# Designing a minibinder for a sterol-binding domain protein

The target is a sterol-binding domain protein from Thermotogae.

Target sequence: MRKKRRCDMTIREALNKMKERFDPEKLAGFEGTFAFEIRDGDPESFAISVKDGSLTIKEEEEAEDANCKIITDLDTFEAIMDGRKSAVTAFMLGKLKVKGDMNYAIRMNSIFFE

Starting binder: NMNREEALRLIEELEERFGKASPETFLFLSELRSIARKGSRKDVELLLKYLKKAVKAKSYKEAMRIFRKFLKEYDAQ

Modelled complex:
Amino acid sequence: MRKKRRCDMTIREALNKMKERFDPEKLAGFEGTFAFEIRDGDPESFAISVKDGSLTIKEEEEAEDANCKIITDLDTFEAIMDGRKSAVTAFMLGKLKVKGDMNYAIRMNSIFFE
Amino acid sequence: NMNREEALRLIEELEERFGKASPETFLFLSELRSIARKGSRKDVELLLKYLKKAVKAKSYKEAMRIFRKFLKEYDAQ
Repeated sequence: MRKKRRCDMTIREALNKMKERFDPEKLAGFEGTFAFEIRDGDPESFAISVKDGSLTIKEEEEAEDANCKIITDLDTFEAIMDGRKSAVTAFMLGKLKVKGDMNYAIRMNSIFFE
Repeated sequence: NMNREEALRLIEELEERFGKASPETFLFLSELRSIARKGSRKDVELLLKYLKKAVKAKSYKEAMRIFRKFLKEYDAQ
């Protein structure tokens, strides 16, 4: 079914692109968990944990311990992951919201999008 | 390109005035710098228009209002 495969493919592909774009040296010594709420996403909730120079995806229940939460819709998320829109611009325009420790969101942007 | 160089100079001035106001300000100025370096000629002209207004701002709040207008116009293209 297209809906199941599209969801897995879209988010998984986006996260793989993030892993390919980062500088491993920037991840050294950094630890953090980032919760995501993606309106109209599938999954709609997930978390990314960064530890020991690696990135893993975690289910929603672990997201409650997240250092920050990123809230946006699927279109904005995909545009950011595809490099069509800036995460900073989306944040400044209110299309992406950050709850919790903003410094973690800043570090994520630096690692994955700079 | 003279417009890119002028934009970068104005961004540096804003960084000196506001760069430590908040973590959000750091991200925002980095985004403006990226646009100045990598944006199209049209994008840079738009950026420069708003930068000239922003350096005259009397407060952080006023400057951020000006930049939000810039980002709306930039994002709409």

Nothing here is measured: the structures are computed, and every effect on binding is a prediction from the modelled interface.

## Step 1: Glu24Lys, Ser34Lys, Leu71Phe

On binder helix 2, Glu24 touches the target's Phe91 and Met102, while Ser34 has no steady partner. On helix 4, Leu71 meets target Thr89, Met92 and Leu93. True or false: these mutations weaken predicted binding.

Prediction: False, it strengthens, and this becomes the running best. Lys24 touches target Phe91 and Met92, Lys34 grazes Phe113, and binder Pro23 reaches target Met102. Phe71 keeps leucine's partners and may cover this greasy patch more fully, though no mutation is isolated.

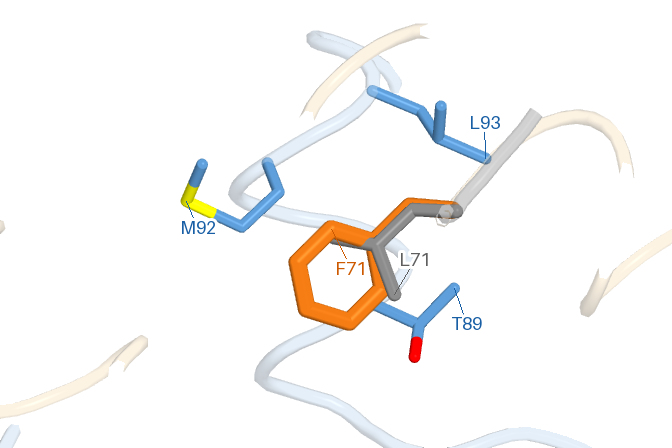
Leu71Phe beside target Thr89, Met92 and Leu93, with the old side chain gray, the new one orange and target residues blue. The close-ups each come from a single predicted structure, whose polar contacts are dashed; the description keeps to bonds found in a majority of the models.

## Step 2: Leu27Tyr, Phe28Ile, Arg68Asp, Asp75Glu

Binder Leu27 touches target Val88 and Phe91, and Phe28 touches Met92. Arg68 hydrogen-bonds to the target's Met92 backbone, and Asp75 forms salt bridges with its Lys85 and Lys95. What are these mutations likely to do to binding?

Prediction: Diminish it greatly, so they are dropped. No reliable complex emerges. Aspartate cannot donate arginine's hydrogen bond, one possible cause among several.

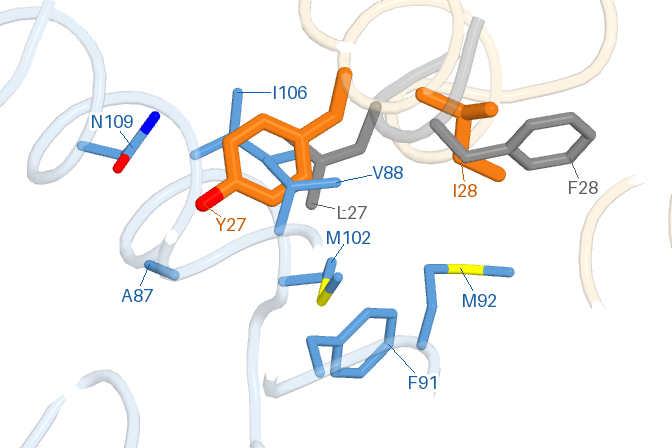
Leu27Tyr and Phe28Ile near target Val88, Phe91 and Met92.

## Step 3: Pro23Arg, Leu27Asp, Phe28Met, Lys34Pro

These helix 2 residues meet target Met102 (Pro23), Val88 and Phe91 (Leu27), Met92 (Phe28) and, faintly, Phe113 (Lys34). Could you say whether the binder now attaches better?

Prediction: No, far less well, and the running best stands. Its placement is uncertain. Aspartate would bring charge to a nonpolar surface, and proline may disrupt the helix.

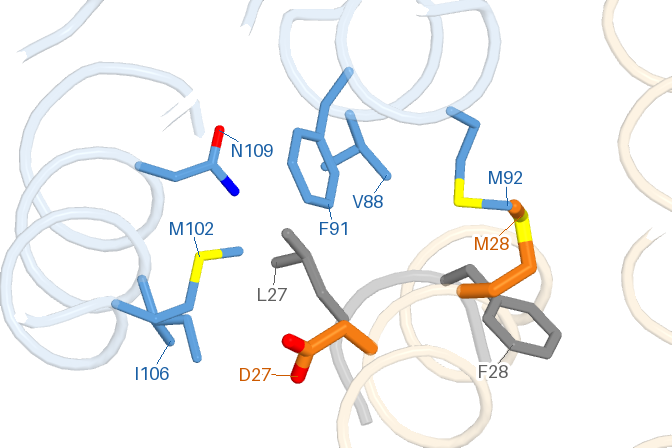
Leu27Asp and Phe28Met, laid onto the earlier pose, near target Val88, Phe91 and Met92.

## Step 4: Leu27Asp, Phe71Tyr, Asp75Pro

Binder Leu27 rests against target Val88 and Phe91, Phe71 covers Thr89, Met92 and Leu93, and Asp75 pairs with Lys85 and Lys95. Do these mutations make a better binder?

Prediction: No, a much worse one, which is discarded. It finds no dependable pose. Besides repeating the charge at 27, it removes the salt bridges and may distort helix 4.

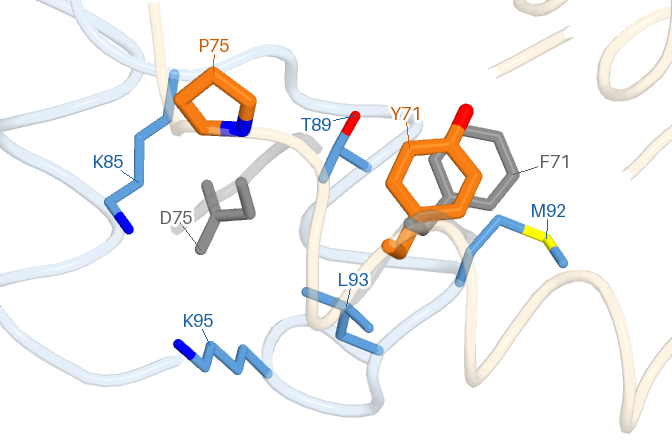
Phe71Tyr and Asp75Pro, laid onto the earlier pose, near target Lys85, Met92 and Leu93.

## Step 5: Leu27Phe, Phe71Leu

The binder's Leu27, against target Val88 and Phe91, trades side chains with Phe71, against Thr89, Met92 and Leu93. True or false: the swap weakens predicted binding.

Prediction: True, and it is not kept. The modelled arrangement is unreliable, so contacts offer no explanation. Losing the ring at 71 may matter.

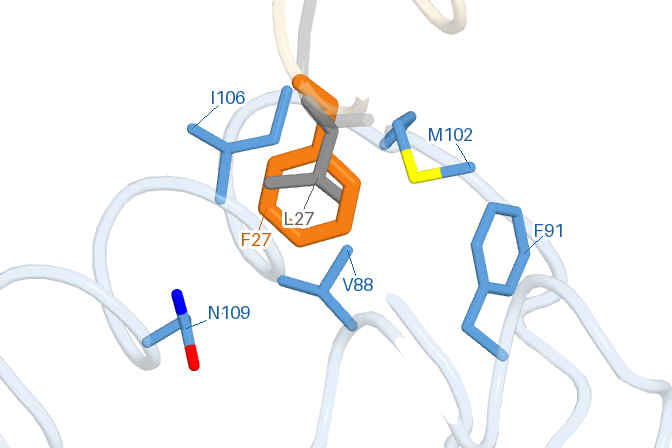
Leu27Phe near target Val88, Phe91 and Ile106.

## Step 6: Phe28Val

Binder Phe28 leans on target Met92. What is valine likely to do to binding?

Prediction: Enhance it, giving a new running best. Val28 still touches Met92, while binder Phe71 loses target Leu93. This lone mutation earns the credit. Perhaps a compact side chain lets the helix settle better, though the contacts do not show why.

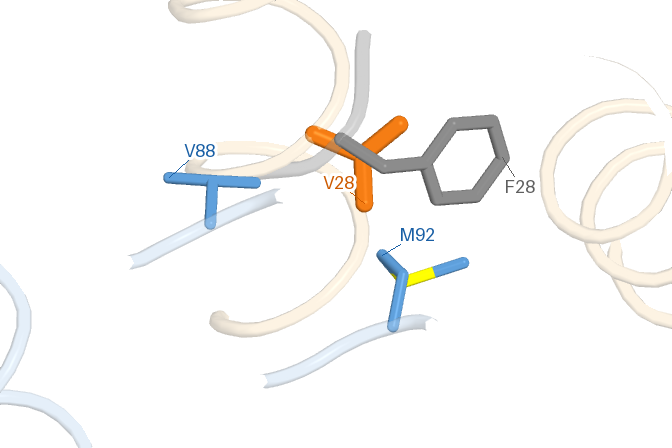
Phe28Val beside target Val88 and Met92.

## Step 7: Val28Leu, Glu31Ser

Binder Val28 touches target Met92, while Glu31 hydrogen-bonds to Ser86 and touches Val88. Would you say the binder attaches better after these mutations?

Prediction: No, much less well, so both are dropped. Leu28 keeps Met92 and Ser31 keeps Val88, but the Ser86 bond disappears, as does binder Arg68's bond to the target backbone. Serine is probably too short, and leucine may shift the fit.

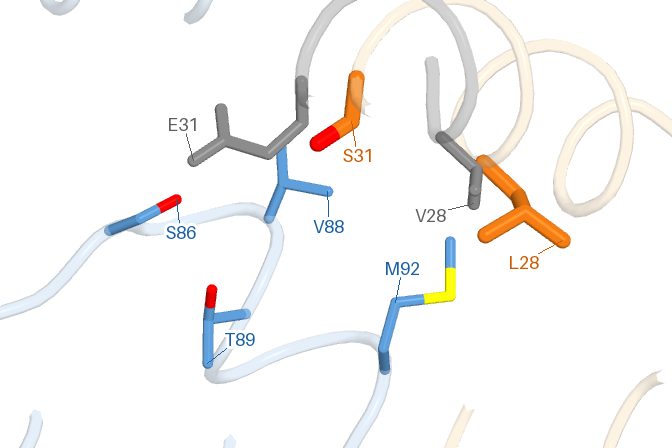
Glu31Ser and Val28Leu near target Ser86, Val88 and Met92.

## Step 8: Glu31Arg, Arg68His

The binder's Glu31 hydrogen-bonds to target Ser86, and its Arg68 to the Met92 backbone. Does this pair improve the binder?

Prediction: No, it is far worse, and the running best stays. Arg31 still bonds to Ser86, but His68 abandons Met92 for target Leu93. Histidine's shorter reach is a plausible cause, as is the charge reversal at 31.

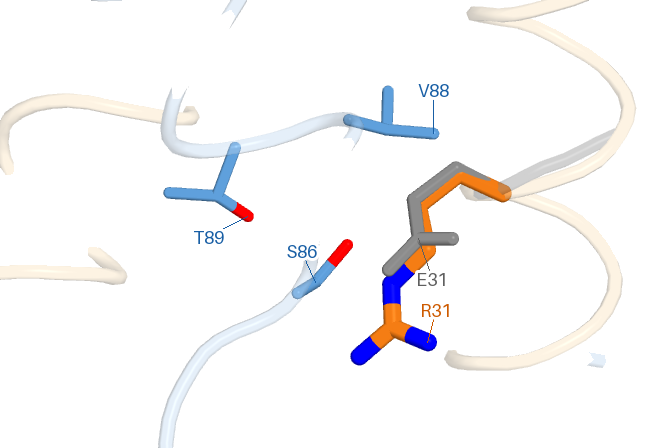
Glu31Arg near target Ser86, Val88 and Thr89.

## Step 9: Lys24Gly, Lys72Ser, Tyr74Phe

Binder Lys24 lies against target Phe91, while Lys72 brushes Leu93 and Tyr74 brushes Thr89. True or false: these mutations weaken predicted binding.

Prediction: True, so they are left behind. Ser72 still grazes Leu93, but Gly24 and Phe74 have no steady partners. Glycine removes the carbon chain that covered Phe91 and may loosen the helix.

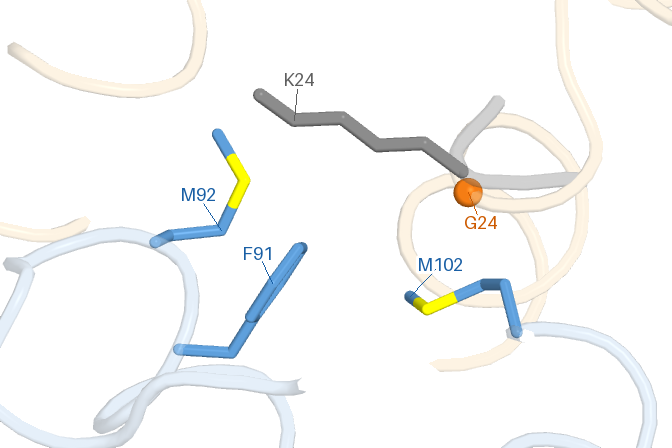
Lys24Gly near target Phe91, Met92 and Met102.

## Step 10: Ile11Val, Leu27Phe

Ile11, on binder helix 1, has no steady target contact. Leu27 now touches target Val88, Phe91, Ile106 and Asn109. What is this pair likely to do to binding?

Prediction: Enhance it, and both carry forward. Phe27 keeps those partners and adds Met102, while binder Phe71 gains target Val88. Val11 stays off the interface, so the ring filling this hydrophobic site is the likelier cause. Unlike in step 5, Phe27 has Val28 and Phe71 alongside it, which suggests that context matters.

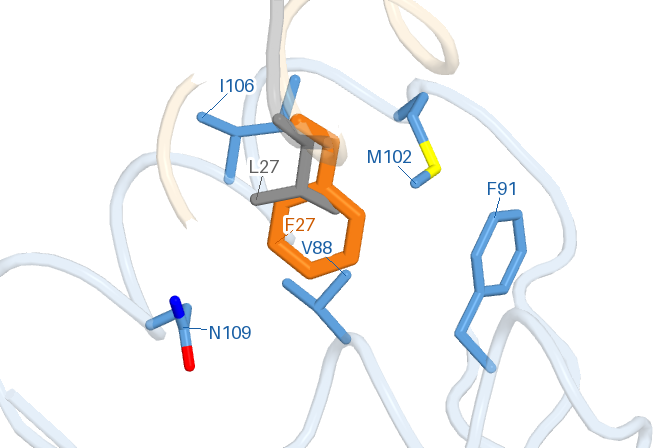
Leu27Phe among target Val88, Phe91, Met102, Ile106 and Asn109.

## Step 11: Pro23Met, Lys24Trp, Lys72Met

Binder Pro23 touches target Met102, Lys24 touches Phe91, and Lys72 touches Leu93. Could you say whether these greasier replacements attach better?

Prediction: No, far less well, and none is kept. Trp24 spreads over target Phe91, Met102 and Ile106, Met23 only skims Asn103 and Ile106, and Met72 keeps Leu93. Binder Phe27 loses Met102, so tryptophan may be crowding a site that is already occupied.

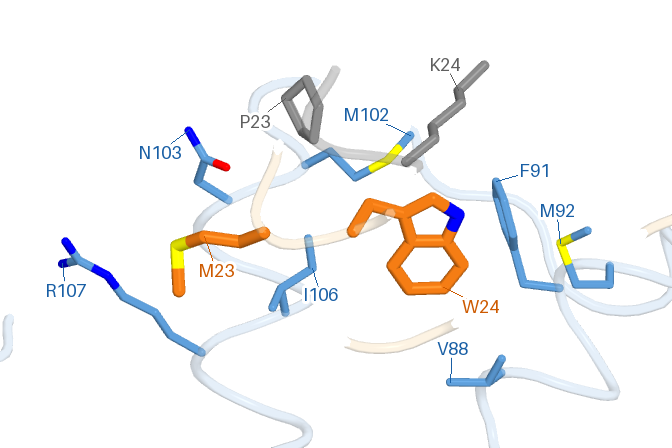
Lys24Trp and Pro23Met near target Phe91, Met102 and Ile106.

## Step 12: Met2Asn, Phe26Leu, Ser30Leu, Ser59Thr

Of these binder residues, only Phe26 steadily touches the target, at Ile106. Do the mutations make a better binder?

Prediction: Yes, and it becomes the running best. Leu26 holds Ile106, Leu30 grazes it, and binder Val28 gains target Val88. Asn2 and Thr59 have no steady partners. The leucines may give Ile106 a snugger nonpolar rim, but their share cannot be separated.

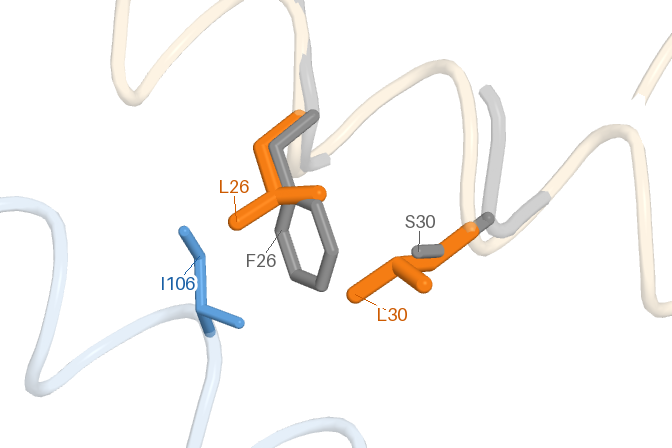
Phe26Leu and Ser30Leu beside target Ile106.

## Step 13: Glu31Leu, Phe71Tyr

Binder Glu31 hydrogen-bonds to target Ser86, and Phe71 covers Val88, Thr89 and Met92. True or false: these mutations weaken predicted binding.

Prediction: True, severely, so both are dropped. No trustworthy pose remains. Leucine's side chain cannot hydrogen-bond, and tyrosine's hydroxyl may sit poorly on a largely nonpolar patch.

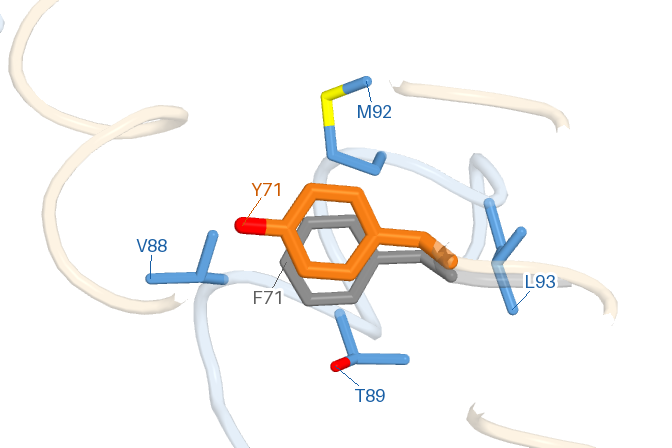
Phe71Tyr near target Val88, Thr89, Met92 and Leu93.

## Step 14: Phe27Ser, Val28Met, Phe71Thr

Binder Phe27 fills the site around target Phe91 and Ile106, while Val28 and Phe71 both touch Val88 and Met92. What is likely to happen to binding?

Prediction: It diminishes sharply, and the running best stands. The binder cannot be placed with confidence. Replacing both rings with small polar groups probably strips away the interface's hydrophobic core.

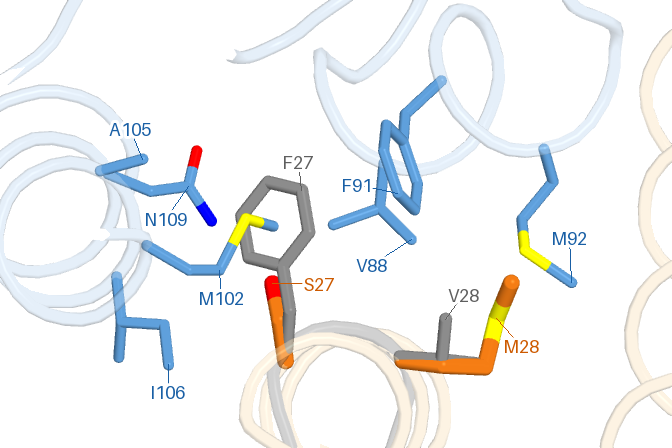
Phe27Ser and Val28Met, laid onto the earlier pose, near target Val88, Phe91 and Met92.

## Step 15: Lys34Gly, Phe71Ala

Binder Lys34 now hydrogen-bonds to the target's Phe113 backbone and touches Glu114. Phe71 covers Val88, Thr89 and Met92. Would you say the mutated binder attaches better?

Prediction: No, far less well, so it is set aside. Gly34 loses its partners, Ala71 touches only target Met92 and Leu93, and binder Phe27 loses target Asn109. The missing bond and the reduced cover may both contribute.

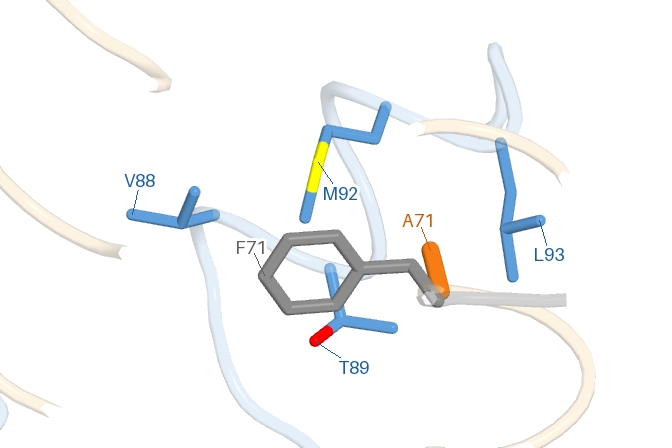
Phe71Ala near target Val88, Thr89, Met92 and Leu93.

## Step 16: Leu30Val, Lys34Glu, Arg68Lys, Lys72Glu

Binder Leu30 grazes target Ile106, and Lys72 touches Leu93. Lys34 and Arg68 bond to the target backbone at Phe113 and Met92, respectively. Do these mutations improve the binder?

Prediction: No, it is much worse, and they are dropped. Val30 and Glu34 merely brush target Glu114, Lys68 brushes Met92, and Glu72 keeps Leu93. Both backbone bonds vanish, and Glu34 may repel Glu114. Positive charge alone seems insufficient at 68.

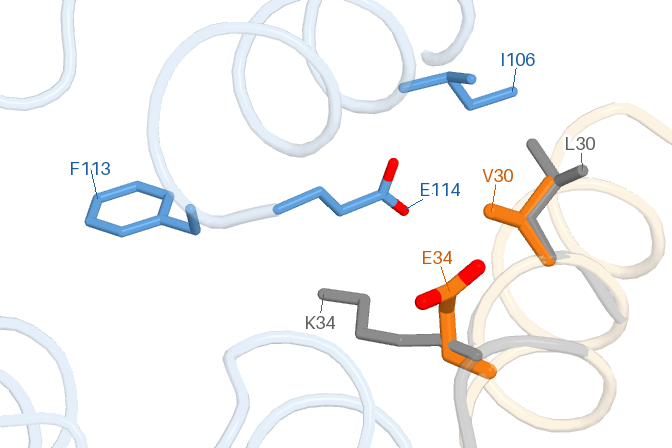
Lys34Glu and Leu30Val near target Ile106, Phe113 and Glu114.

## Step 17: Ala21Lys, Glu45Arg, Tyr60Glu

These residues, on binder helices 1, 3 and 4, have no steady target partners. True or false: mutating them weakens predicted binding.

Prediction: False; it barely shifts, and the running best is retained. Binder Pro23 gains target Asn103, but the new side chains stay off the interface, which probably explains the indifference.

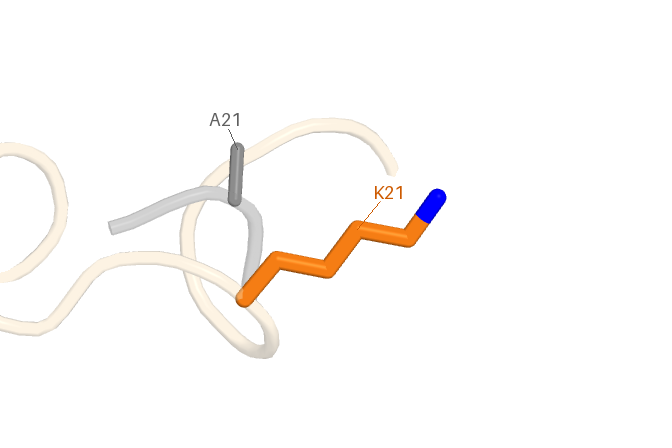
Ala21Lys, with no target residue close enough to be drawn.

## Step 18: Asp75Tyr

Binder Asp75 forms a salt bridge with target Lys85 and touches Thr89 and Leu93. What is tyrosine likely to do to binding?

Prediction: Diminish it, so aspartate stays. Tyr75 keeps those neighbours and hydrogen-bonds to Lys85, while binder Lys72 loses target Leu93. A neutral hydrogen bond seems a poor substitute for the charge pair.

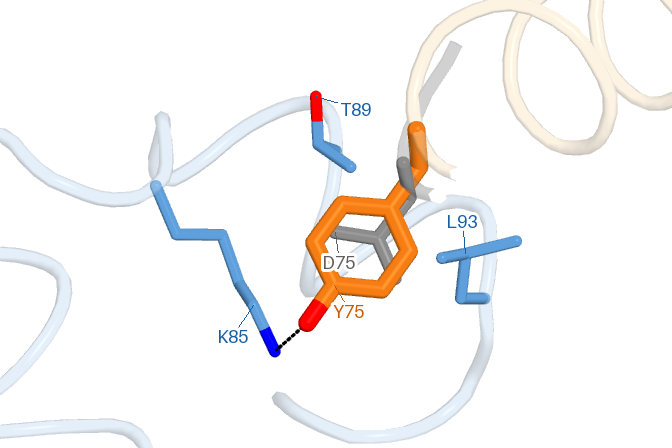
Asp75Tyr beside target Lys85, Thr89 and Leu93.

## What this target wants

The best design comes from step 12 and includes the mutations of steps 1, 6 and 10. It has a confidently modelled interface and is predicted to bind far better than the start.

Final binder: NNNREEALRLVEELEERFGKASPKTLFVLLELRKIARKGSRKDVELLLKYLKKAVKAKTYKEAMRIFRKFFKEYDAQ

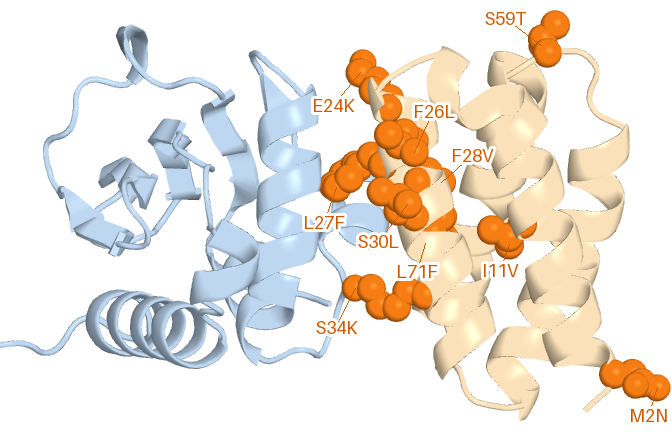
The final complex, with the target pale blue, the binder pale orange and side chains that differ from the start as orange spheres.

The predictions favor a hydrophobic core on binder helices 2 and 4. Phe27 sits among target Val88, Phe91, Met102 and Ile106, while Phe71 and a compact Val28 cover Val88 and Met92. The binder's Pro23, Lys24, Leu26 and Leu30 line the edge.

Around that core, they favor specific polar pairs: binder Glu31 with target Ser86, Lys34 with the Phe113 backbone, Arg68 with the Met92 backbone, and Asp75 with Lys85.

They disfavor small or polar replacements for the two rings, extra bulk at 24 or 28, glycine or proline substitutions in the contacting helices, and breaking those polar pairs. Most of these lessons come from combined mutations; only the preferences for valine over phenylalanine at 28 and aspartate over tyrosine at 75 rest on single changes.